Shaping an antibody against a MoaD/ThiS family protein

The target is a MoaD/ThiS family protein from Lactococcus: MKVKKVKLFGFLGAFIAPEIKLDLPDKINKNIILSVLTEQYPMHRTEFLQCNVAVNQVYIFDEEVDSRNIEEIAIIPPVSGG

The starting antibody Fv, with its heavy (HC) and light (LC) chains each numbered sequentially: VH: QVQLQESGPGLVKPSETLSLTCTVSGGSVSSRGALWGWIRQPPGKGLEWIGSIYNGEYTNYNPSLKSRVTISVDTSKNQFSLKMNSMTAADTAVYYCARPLDYNYGSDSYSSGRPIAYWGQGTLVTVSS VL: QSALTQPPSVSGAPGQRVAISCTGSSAISGINDTFHWYQQLPRTAPKLLIYGNDKRASGVPDRFSGSQSGTSASLVITGLQPEDEADYFCQSLDNRLSAPVFGTGTKVTVL

The two are predicted to dock like this:
């Protein structure tokens, strides 16, 4: 487990912070990151589970990636309907 | 320079609904990424956060008040509003509208809960028969 | 009950040093490690004094300073002046609620 900086976009950044720190394992995917977030911020569990996760500006999904050389993790909520 | 001014009734009967508005000047209530809040202070007591609205759409409320509170934005009047149902004597307080600071530069501590840089003057709401 | 406890009052003579503690409750600890401070003069709205633990807001004299340790914070006023007589509130974030939480408030009296 290592501490990583994570950007929160949209309303999650506004209510919590624009950037936070998470303890993450060496291997990560979308579900691993969102699970850590929902444990740390349970009030926003539903909203976090609807977010996309980008690593170095590329969306990640179910496949595990190595977290060691990551420069940027971003949590991106879905755009609201108009 | 953003300025905030509360308006609404100073007296509310028990069980009725409080409705307050905050008029924003020197800026737009619909500014992209705007966060607006309501805070209250019972006479001689401390400050209690009521709730906030982000981007005119997303709300976050104090859990102890959530069942009775609605915050909304009226872009045509450059205002945001507080409605609080089922008022009791315990809700007697000065009510403030507020704007948290928009941005913290480069702090490694990464502040949570933005500091509140802009406050209205406050309006006393008394709940009495 | 607030998760952030402050002494109800502190006092000092002009020129003295006073300190105000702001202590997170261990029983409901979800308090963030970032604190802000507000000054409230009689019958006025609160004014931002210290933000991000130790940064002074614009126009705040350097006799005001803040510090933080864990889920607790301290505001120090040196060279106490008669105009410093006011209520002082700390503020942090409750991580569990993603919500601002204010301390119980401290009245500073200048003797």
């Amino acid at each position: 487990m290592k501490v990583k900086k994570v950007k929160l976009f949209g309303f999650l950044g506004a209510f919590i912070a624009p950037e936070i720190k998470l303890d993450l394992p060496d291997k990560i995917n979308k579900n691993i990151i969102l699970s850590v977030l929902t444990e740390q911020y349970p009030m926003h569990r539903t909203e976090f589970l609807q977010c996309n996760v980008a690593v170095n500006q590329v969306y990640i999904f179910d496949e595990e990636v190595d977290s060691r050389n990551i420069e940027e993790i971003a949590i991106i909520p879905p755009v609201s309907g108009g | 320079q953003v300025q905030l001014q509360e308006s609404g009734p100073g007296l509310v009967k028990p069980s009725e609904t409080l409705s307050l508005t905050c008029t924003v000047s020197g800026g737009s209530v619909s500014s992209r990424g705007a966060l607006w809040g309501w805070i209250r202070q019972p006479p001689g007591k401390g400050l209690e956060w009521i709730g906030s609205i982000y981007n005119g759409e997303y709300t976050n409320y104090n859990p102890s008040l959530k069942s009775r509170v609605t915050i909304s934005v009226d872009t045509s009047k450059n205002q945001f509003s507080l409605k609080m149902n089922s008022m009791t004597a315990a809700d007697t307080a000065v009510y403030y509208c507020a704007r948290p600071l928009d941005y913290n530069y480069g702090s490694d501590s990464y502040s949570s809960g933005r500091p509140i840089a802009y406050w209205g003057q406050g309006t006393l709401v008394t709940v009495s028969s | 009950q607030s998760a952030l406890t402050q002494p109800p009052s502190v006092s000092g003579a002009p020129g003295q040093r006073v300190a105000i503690s702001c202590t997170g409750s261990s029983a409901i600890s979800g308090i963030n490690d970032t604190f802000h401070w507000y000054q409230q003069l009689p019958r006025t709205a609160p004014k931002l004094l210290i933000y991000g633990n130790d940064k002074r807001a614009s126009g705040v004299p350097d006799r005001f300073s803040g510090s933080q340790s864990g889920t607790s914070a301290s505001l120090v006023i040196t060279g106490l002046q008669p105009e410093d007589e006011a209520d002082y509130f700390c503020q942090s974030l409750d991580n569990r609620l993603s919500a601002p939480v204010f301390g119980t408030g401290t009245k500073v009296t200048v003797l």

Every structure and binding outcome here is computed rather than measured.

What happens to predicted affinity with leucine in place of HC Tyr54, valine in place of HC Tyr58 and arginine in place of HC Tyr110? On the target, whose residues carry no chain label, Tyr54's ring covers Gly10, Phe11, Ala14 and Phe15. HC Tyr58 meets both phenylalanines, while HC Tyr110 hydrogen-bonds to Lys5 and touches Glu19 and Lys21. Predicted affinity falls sharply, and no reliable pose emerges. Removing two rings from an aromatic patch may be responsible. The starting design remains the baseline.

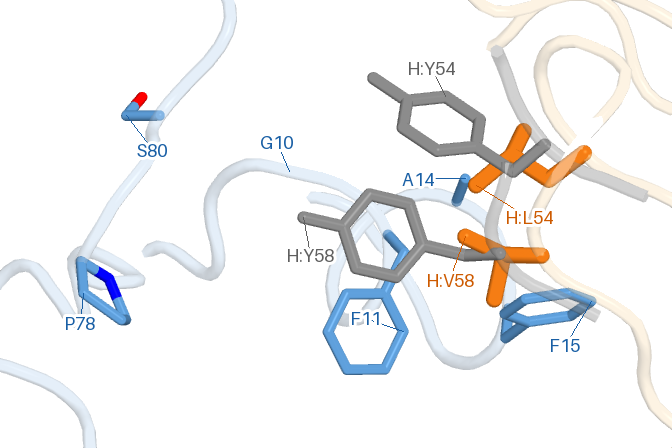
HC Leu54 and Val58 near Phe11 and Phe15, with old side chains gray, new ones orange and target residues blue. In every panel, a dashed line is a polar contact in that particular model; a bond that most other predictions lack is treated as absent in the text.

Is binding lost with serine in place of that same HC Tyr110 and leucine in place of LC Ile31, which has no stable contact? No, predicted binding is preserved. Neither newcomer holds onto the target, so the tyrosine's contacts seem dispensable. The baseline stays.

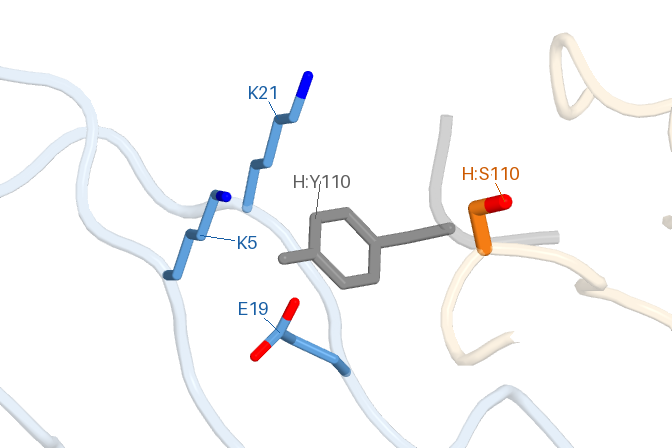
HC Ser110 with Lys5, Glu19 and Lys21.

Does it help or hurt to put serine in place of HC Tyr110 alongside proline in place of HC Ser112, which grazes Ile16 and Ala17? It helps, in the model, and this becomes the baseline. HC Ser110 meets Pro18, HC Pro112 rests on Ala17, and HC Arg114 bonds to Ala14's backbone, although LC Ser98 leaves His44. Given the previous step, proline is the likelier contributor, perhaps by stiffening the loop.

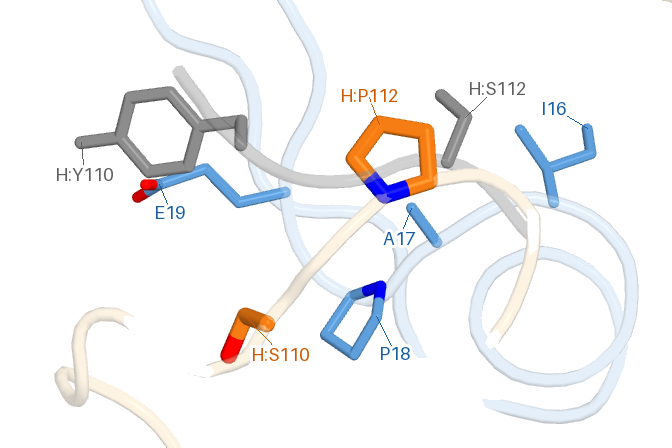
HC Ser110 and Pro112 near Ala17 and Pro18, with the two binders overlaid.

What does valine in place of HC Tyr58, with tryptophan in place of LC Arg96, do to the interaction? The tyrosine lies against Phe11 and Phe15, and the arginine brushes Gln40, Pro42 and Met43. The modelled interaction loosens, so neither change stays. Valine still reaches both phenylalanines and tryptophan rests on Pro42, but a small branched side chain may replace a ring poorly.

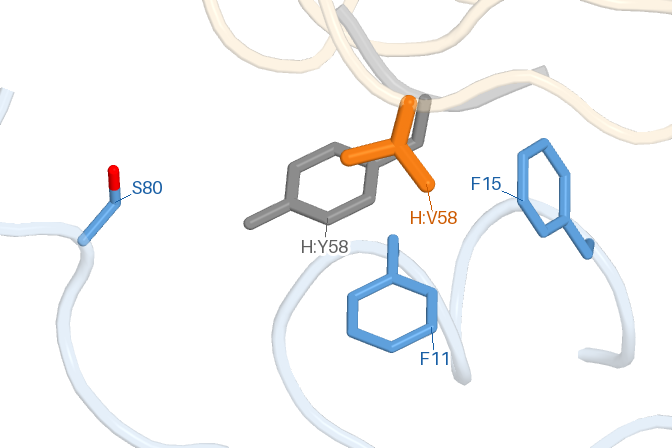
HC Val58 with Phe11, Phe15 and Ser80.

Would leucine in place of HC Tyr54, which spans the Phe11 and Phe15 patch, and methionine in place of HC Thr59, which skims Phe15, improve, impair or maintain binding? They likely impair it severely, leaving no dependable pose, and are dropped. Leucine is hydrophobic, but may lack the flat face this surface needs.

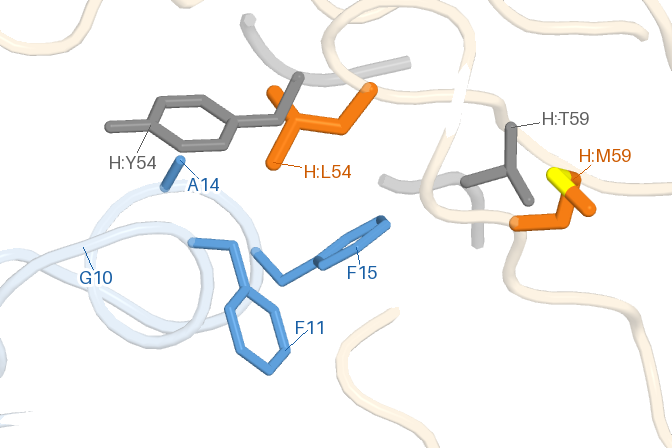
HC Leu54 and Met59 near Gly10, Phe11, Ala14 and Phe15.

What happens to affinity with glutamine in place of that HC Tyr54 and arginine in place of HC Tyr105, which now touches Phe9 and Pro18? Predicted affinity plunges, the pose is uncertain, and the baseline stands. Each replacement of HC Tyr54 has had company, yet the shared result suggests its ring matters.

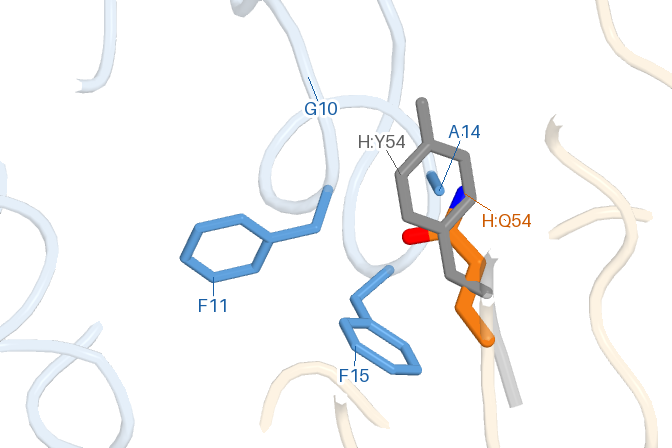
HC Gln54 with Gly10, Phe11, Ala14 and Phe15.

Is binding lost with arginine in place of HC Asn60, which touches Phe15, and leucine in place of HC Pro112, which sits on Ala17? Yes, predicted binding declines steeply, without a settled pose, and both are discarded. A bulky charge beside Phe15 or a floppier loop could explain it.

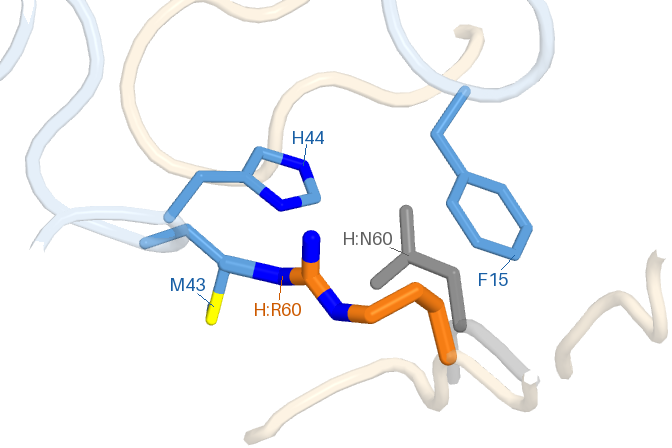
HC Arg60 with Phe15, Met43 and His44.

Do tyrosine in place of HC Asn104, glycine in place of HC Tyr105 and valine in place of LC Asp33 hurt or help? Of the old residues, only the tyrosine keeps contact, with Phe9 and Pro18. Together they help predicted binding and enter the baseline. None of the three holds the target directly, but HC Arg114 now packs against Ala14, and LC Ile31 against Val3 and Lys21. The loops may have resettled, though no single change can take credit.

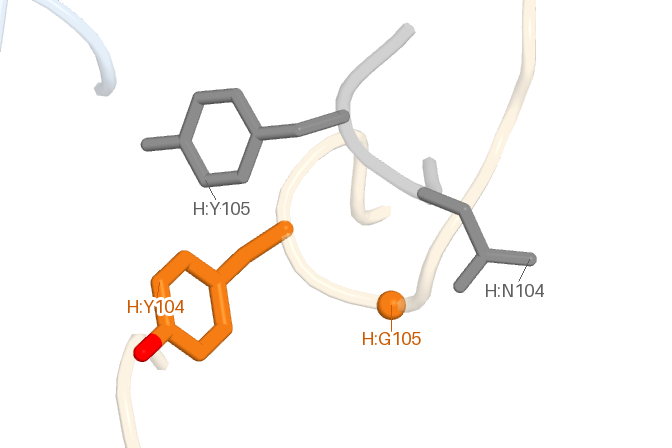
HC Tyr104 and Gly105 in overlaid binders, with no target residue close enough to draw.

What do aspartate in place of HC Tyr58 and tryptophan in place of LC Asn32 do to the interaction? The tyrosine covers Phe11 and Phe15; the asparagine nestles against Ile20 and Lys21, hydrogen-bonding to Lys21's backbone and to Tyr41. The predicted interaction loosens drastically, no trustworthy pose remains, and the baseline holds. Charge probably suits the phenylalanines badly, and tryptophan may crowd a snug polar site.

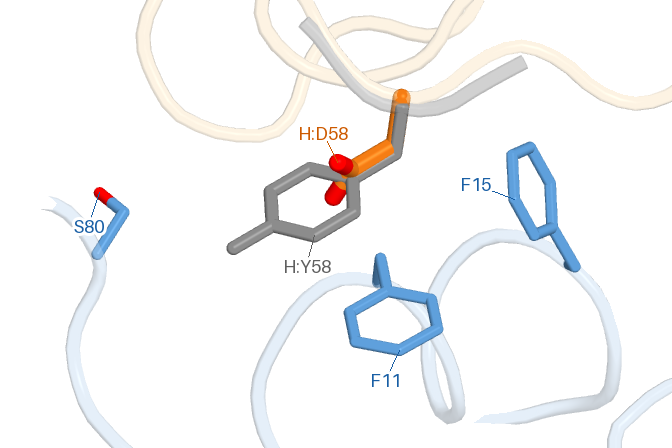
HC Asp58, laid onto the earlier pose, with Phe11, Phe15 and Ser80.

Would threonine in place of that HC Tyr58 and leucine in place of LC Ser98, now against Ile16, improve, impair or maintain binding? They likely impair it badly, and are set aside. Threonine keeps both phenylalanine contacts and leucine reaches Ile16, Tyr41 and His44, but the pose shifts and LC Arg96 loses its backbone bond with Met43. Touching more residues need not mean fitting better.

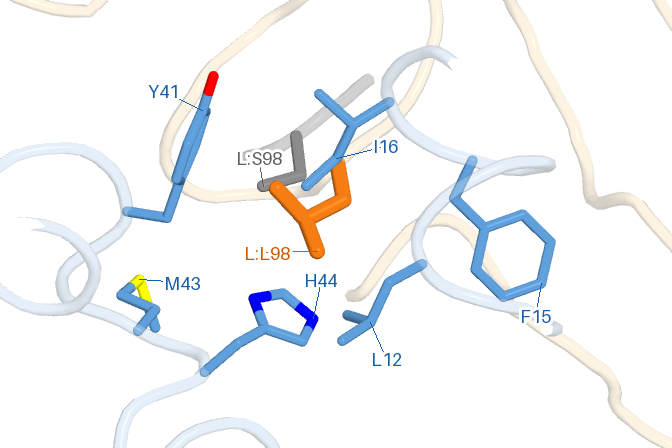
LC Leu98 among Ile16, Tyr41, Met43 and His44.

What happens to affinity with phenylalanine in place of HC Leu35, which contacts Phe15, and glycine in place of LC Asn95, which contacts Tyr41? Predicted affinity falls far, so the baseline stays. The new ring reaches Ala14 and Phe15, and LC Ser98 trades Ile16 for His44, but glycine only skims Gln40, Tyr41 and Pro42. Lost packing on Tyr41 or crowding by the ring may be the cost.

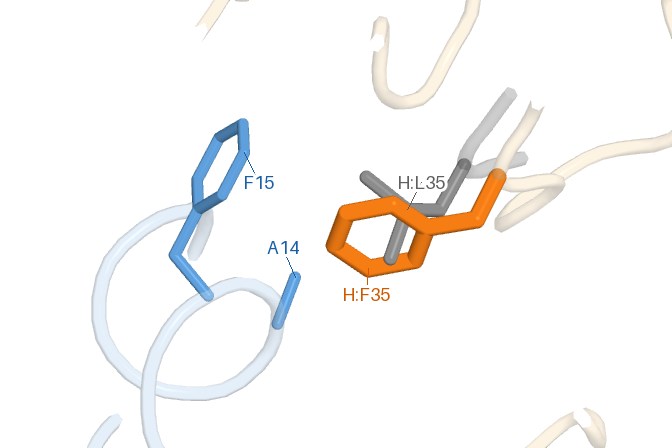
HC Phe35 with Ala14 and Phe15.

Is binding lost with leucine in place of HC Asn60, beside Phe15, and threonine in place of HC Ser111, which brushes Ala17? No, the model has it gaining, and this is the new baseline. Leucine spans Phe15 and His44, plausibly a better match for their rings, while threonine makes only glancing contacts. HC Leu35 adds Ala14, LC Asn95 bonds to Gln40's backbone, and LC Ser98 bonds to His44. Meanwhile, the bonds from HC Arg114 to Ala14 and LC Arg96 to Met43 disappear, as does LC Ile31's contact with Val3.

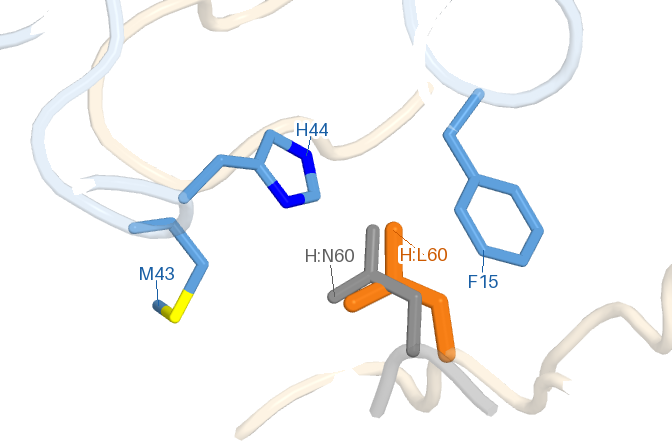
HC Leu60 with Phe15, Met43 and His44.

Do methionine in place of HC Leu35, on Ala14 and Phe15, and aspartate in place of LC Asn95, on Gln40 and Tyr41, hurt or help? They hurt predicted binding and are not kept, despite new contacts elsewhere with Pro18 and Ala14. Methionine retains leucine's partners. Aspartate bonds to Gln40, but no longer to its backbone, perhaps because it lacks asparagine's side-chain hydrogen donor.

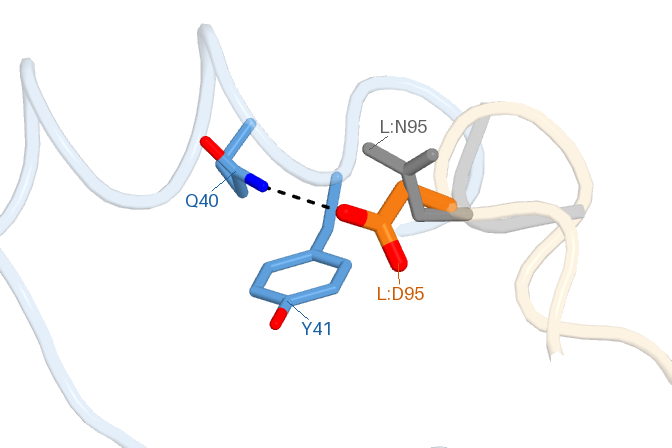
LC Asp95 with Gln40 and Tyr41.

What do serine in place of HC Asp108, which has no lasting contact, and isoleucine in place of HC Thr111, which grazes Ile16, Ala17 and Glu19, do to the interaction? Nothing notable; the predicted interaction holds, and so does the baseline. Serine stays clear and isoleucine just brushes Ala17, so both positions seem peripheral.

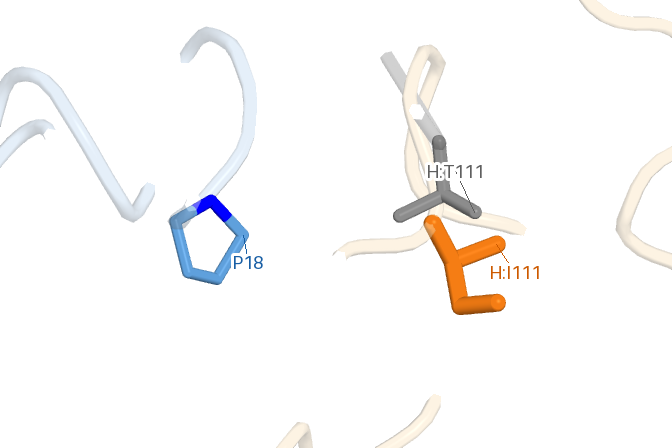
HC Ile111 with Pro18.

Would asparagine in place of HC Ser109, against Glu19, and alanine in place of LC Asn95, against Gln40 and Tyr41, improve, impair or maintain binding? They likely impair it, and are dropped. HC Asn109 only skims Pro18, and HC Leu35 leaves Ala14, though LC Ile31 regains Val3. Alanine keeps Tyr41 but loses the Gln40 bond, which may again matter.

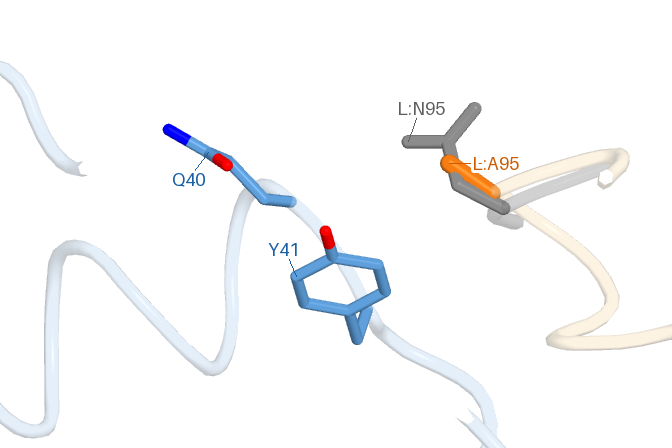
LC Ala95 with Gln40 and Tyr41.

What happens to affinity with isoleucine in place of HC Tyr58, on Phe11 and Phe15, and asparagine back in place of HC Leu60, on Phe15 and His44? Predicted affinity drops heavily, and the baseline stands. Isoleucine keeps both partners, but asparagine touches only Phe15. The LC bonds to Gln40 and His44 vanish as older contacts return, suggesting that HC Leu60 supports that arrangement, though the missing ring confounds the comparison.

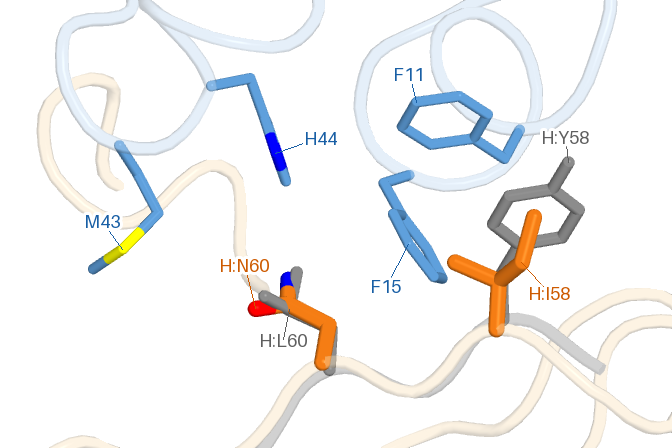
HC Ile58 and Asn60 with Phe11, Phe15, Met43 and His44.

Is binding lost with glutamate in place of HC Asp108, proline in place of LC Asn32 and aspartate in place of LC Leu93? The first old residue touches nothing steadily, the second bonds to Lys21 and Tyr41, and the third grazes Phe15 and Ile16. Yes, predicted binding declines greatly, with no credible pose, and the baseline stays. Proline cannot supply asparagine's hydrogen bonds, and aspartate brings charge near hydrophobic residues; either could be responsible.

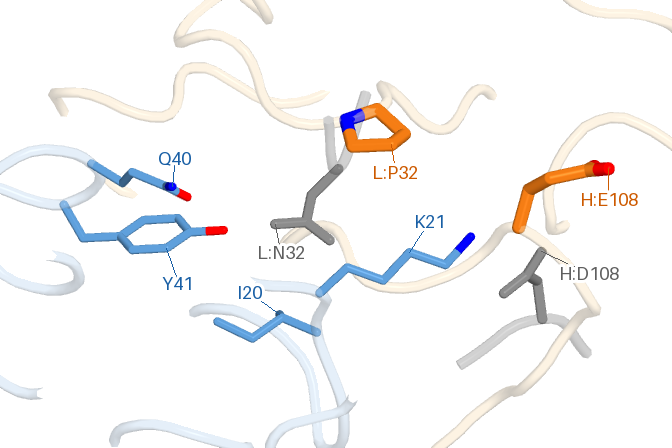
LC Pro32 and HC Glu108, laid onto the earlier pose, with Ile20, Lys21, Gln40 and Tyr41.

The best design therefore carries HC Leu60, Tyr104, Gly105, Ser110, Thr111 and Pro112, plus LC Val33. It is predicted to bind far better than the start, with moderate confidence in its interface.

Its sequence is: VH: QVQLQESGPGLVKPSETLSLTCTVSGGSVSSRGALWGWIRQPPGKGLEWIGSIYNGEYTLYNPSLKSRVTISVDTSKNQFSLKMNSMTAADTAVYYCARPLDYYGGSDSSTPGRPIAYWGQGTLVTVSS VL: QSALTQPPSVSGAPGQRVAISCTGSSAISGINVTFHWYQQLPRTAPKLLIYGNDKRASGVPDRFSGSQSGTSASLVITGLQPEDEADYFCQSLDNRLSAPVFGTGTKVTVL

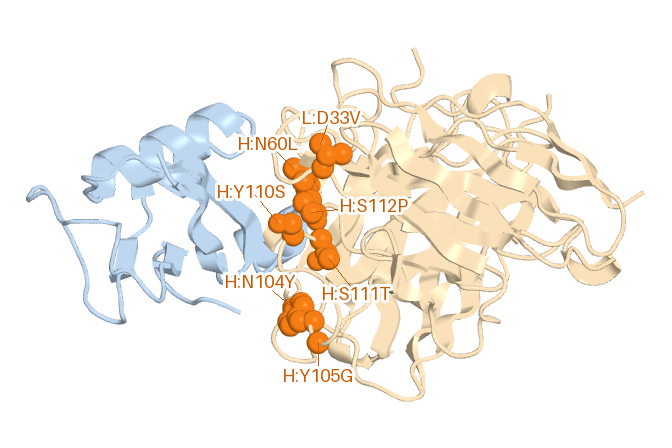
The final complex, with the target pale blue, the binder pale orange and changed side chains as orange spheres.

So what does this target want? The predictions favor covering the helical patch around Phe11, Ala14 and Phe15 with aromatic rings at HC 54 and 58, flanked by leucines at HC 35 and 60. Along the neighboring loop, they favor proline at HC 112 against Ala17, beside HC Gly113's backbone bond to Ile16. On the light chain, they favor compact polar residues: LC Asn32 for Lys21 and Tyr41, LC Asn95 for Gln40's backbone, and LC Ser98 for His44. HC 108, 110 and 111 appear more forgiving. The predictions argue against shrinking the two tyrosines, placing charge beside Phe15 or replacing those asparagines, though each lesson is inferred from changes made in combination.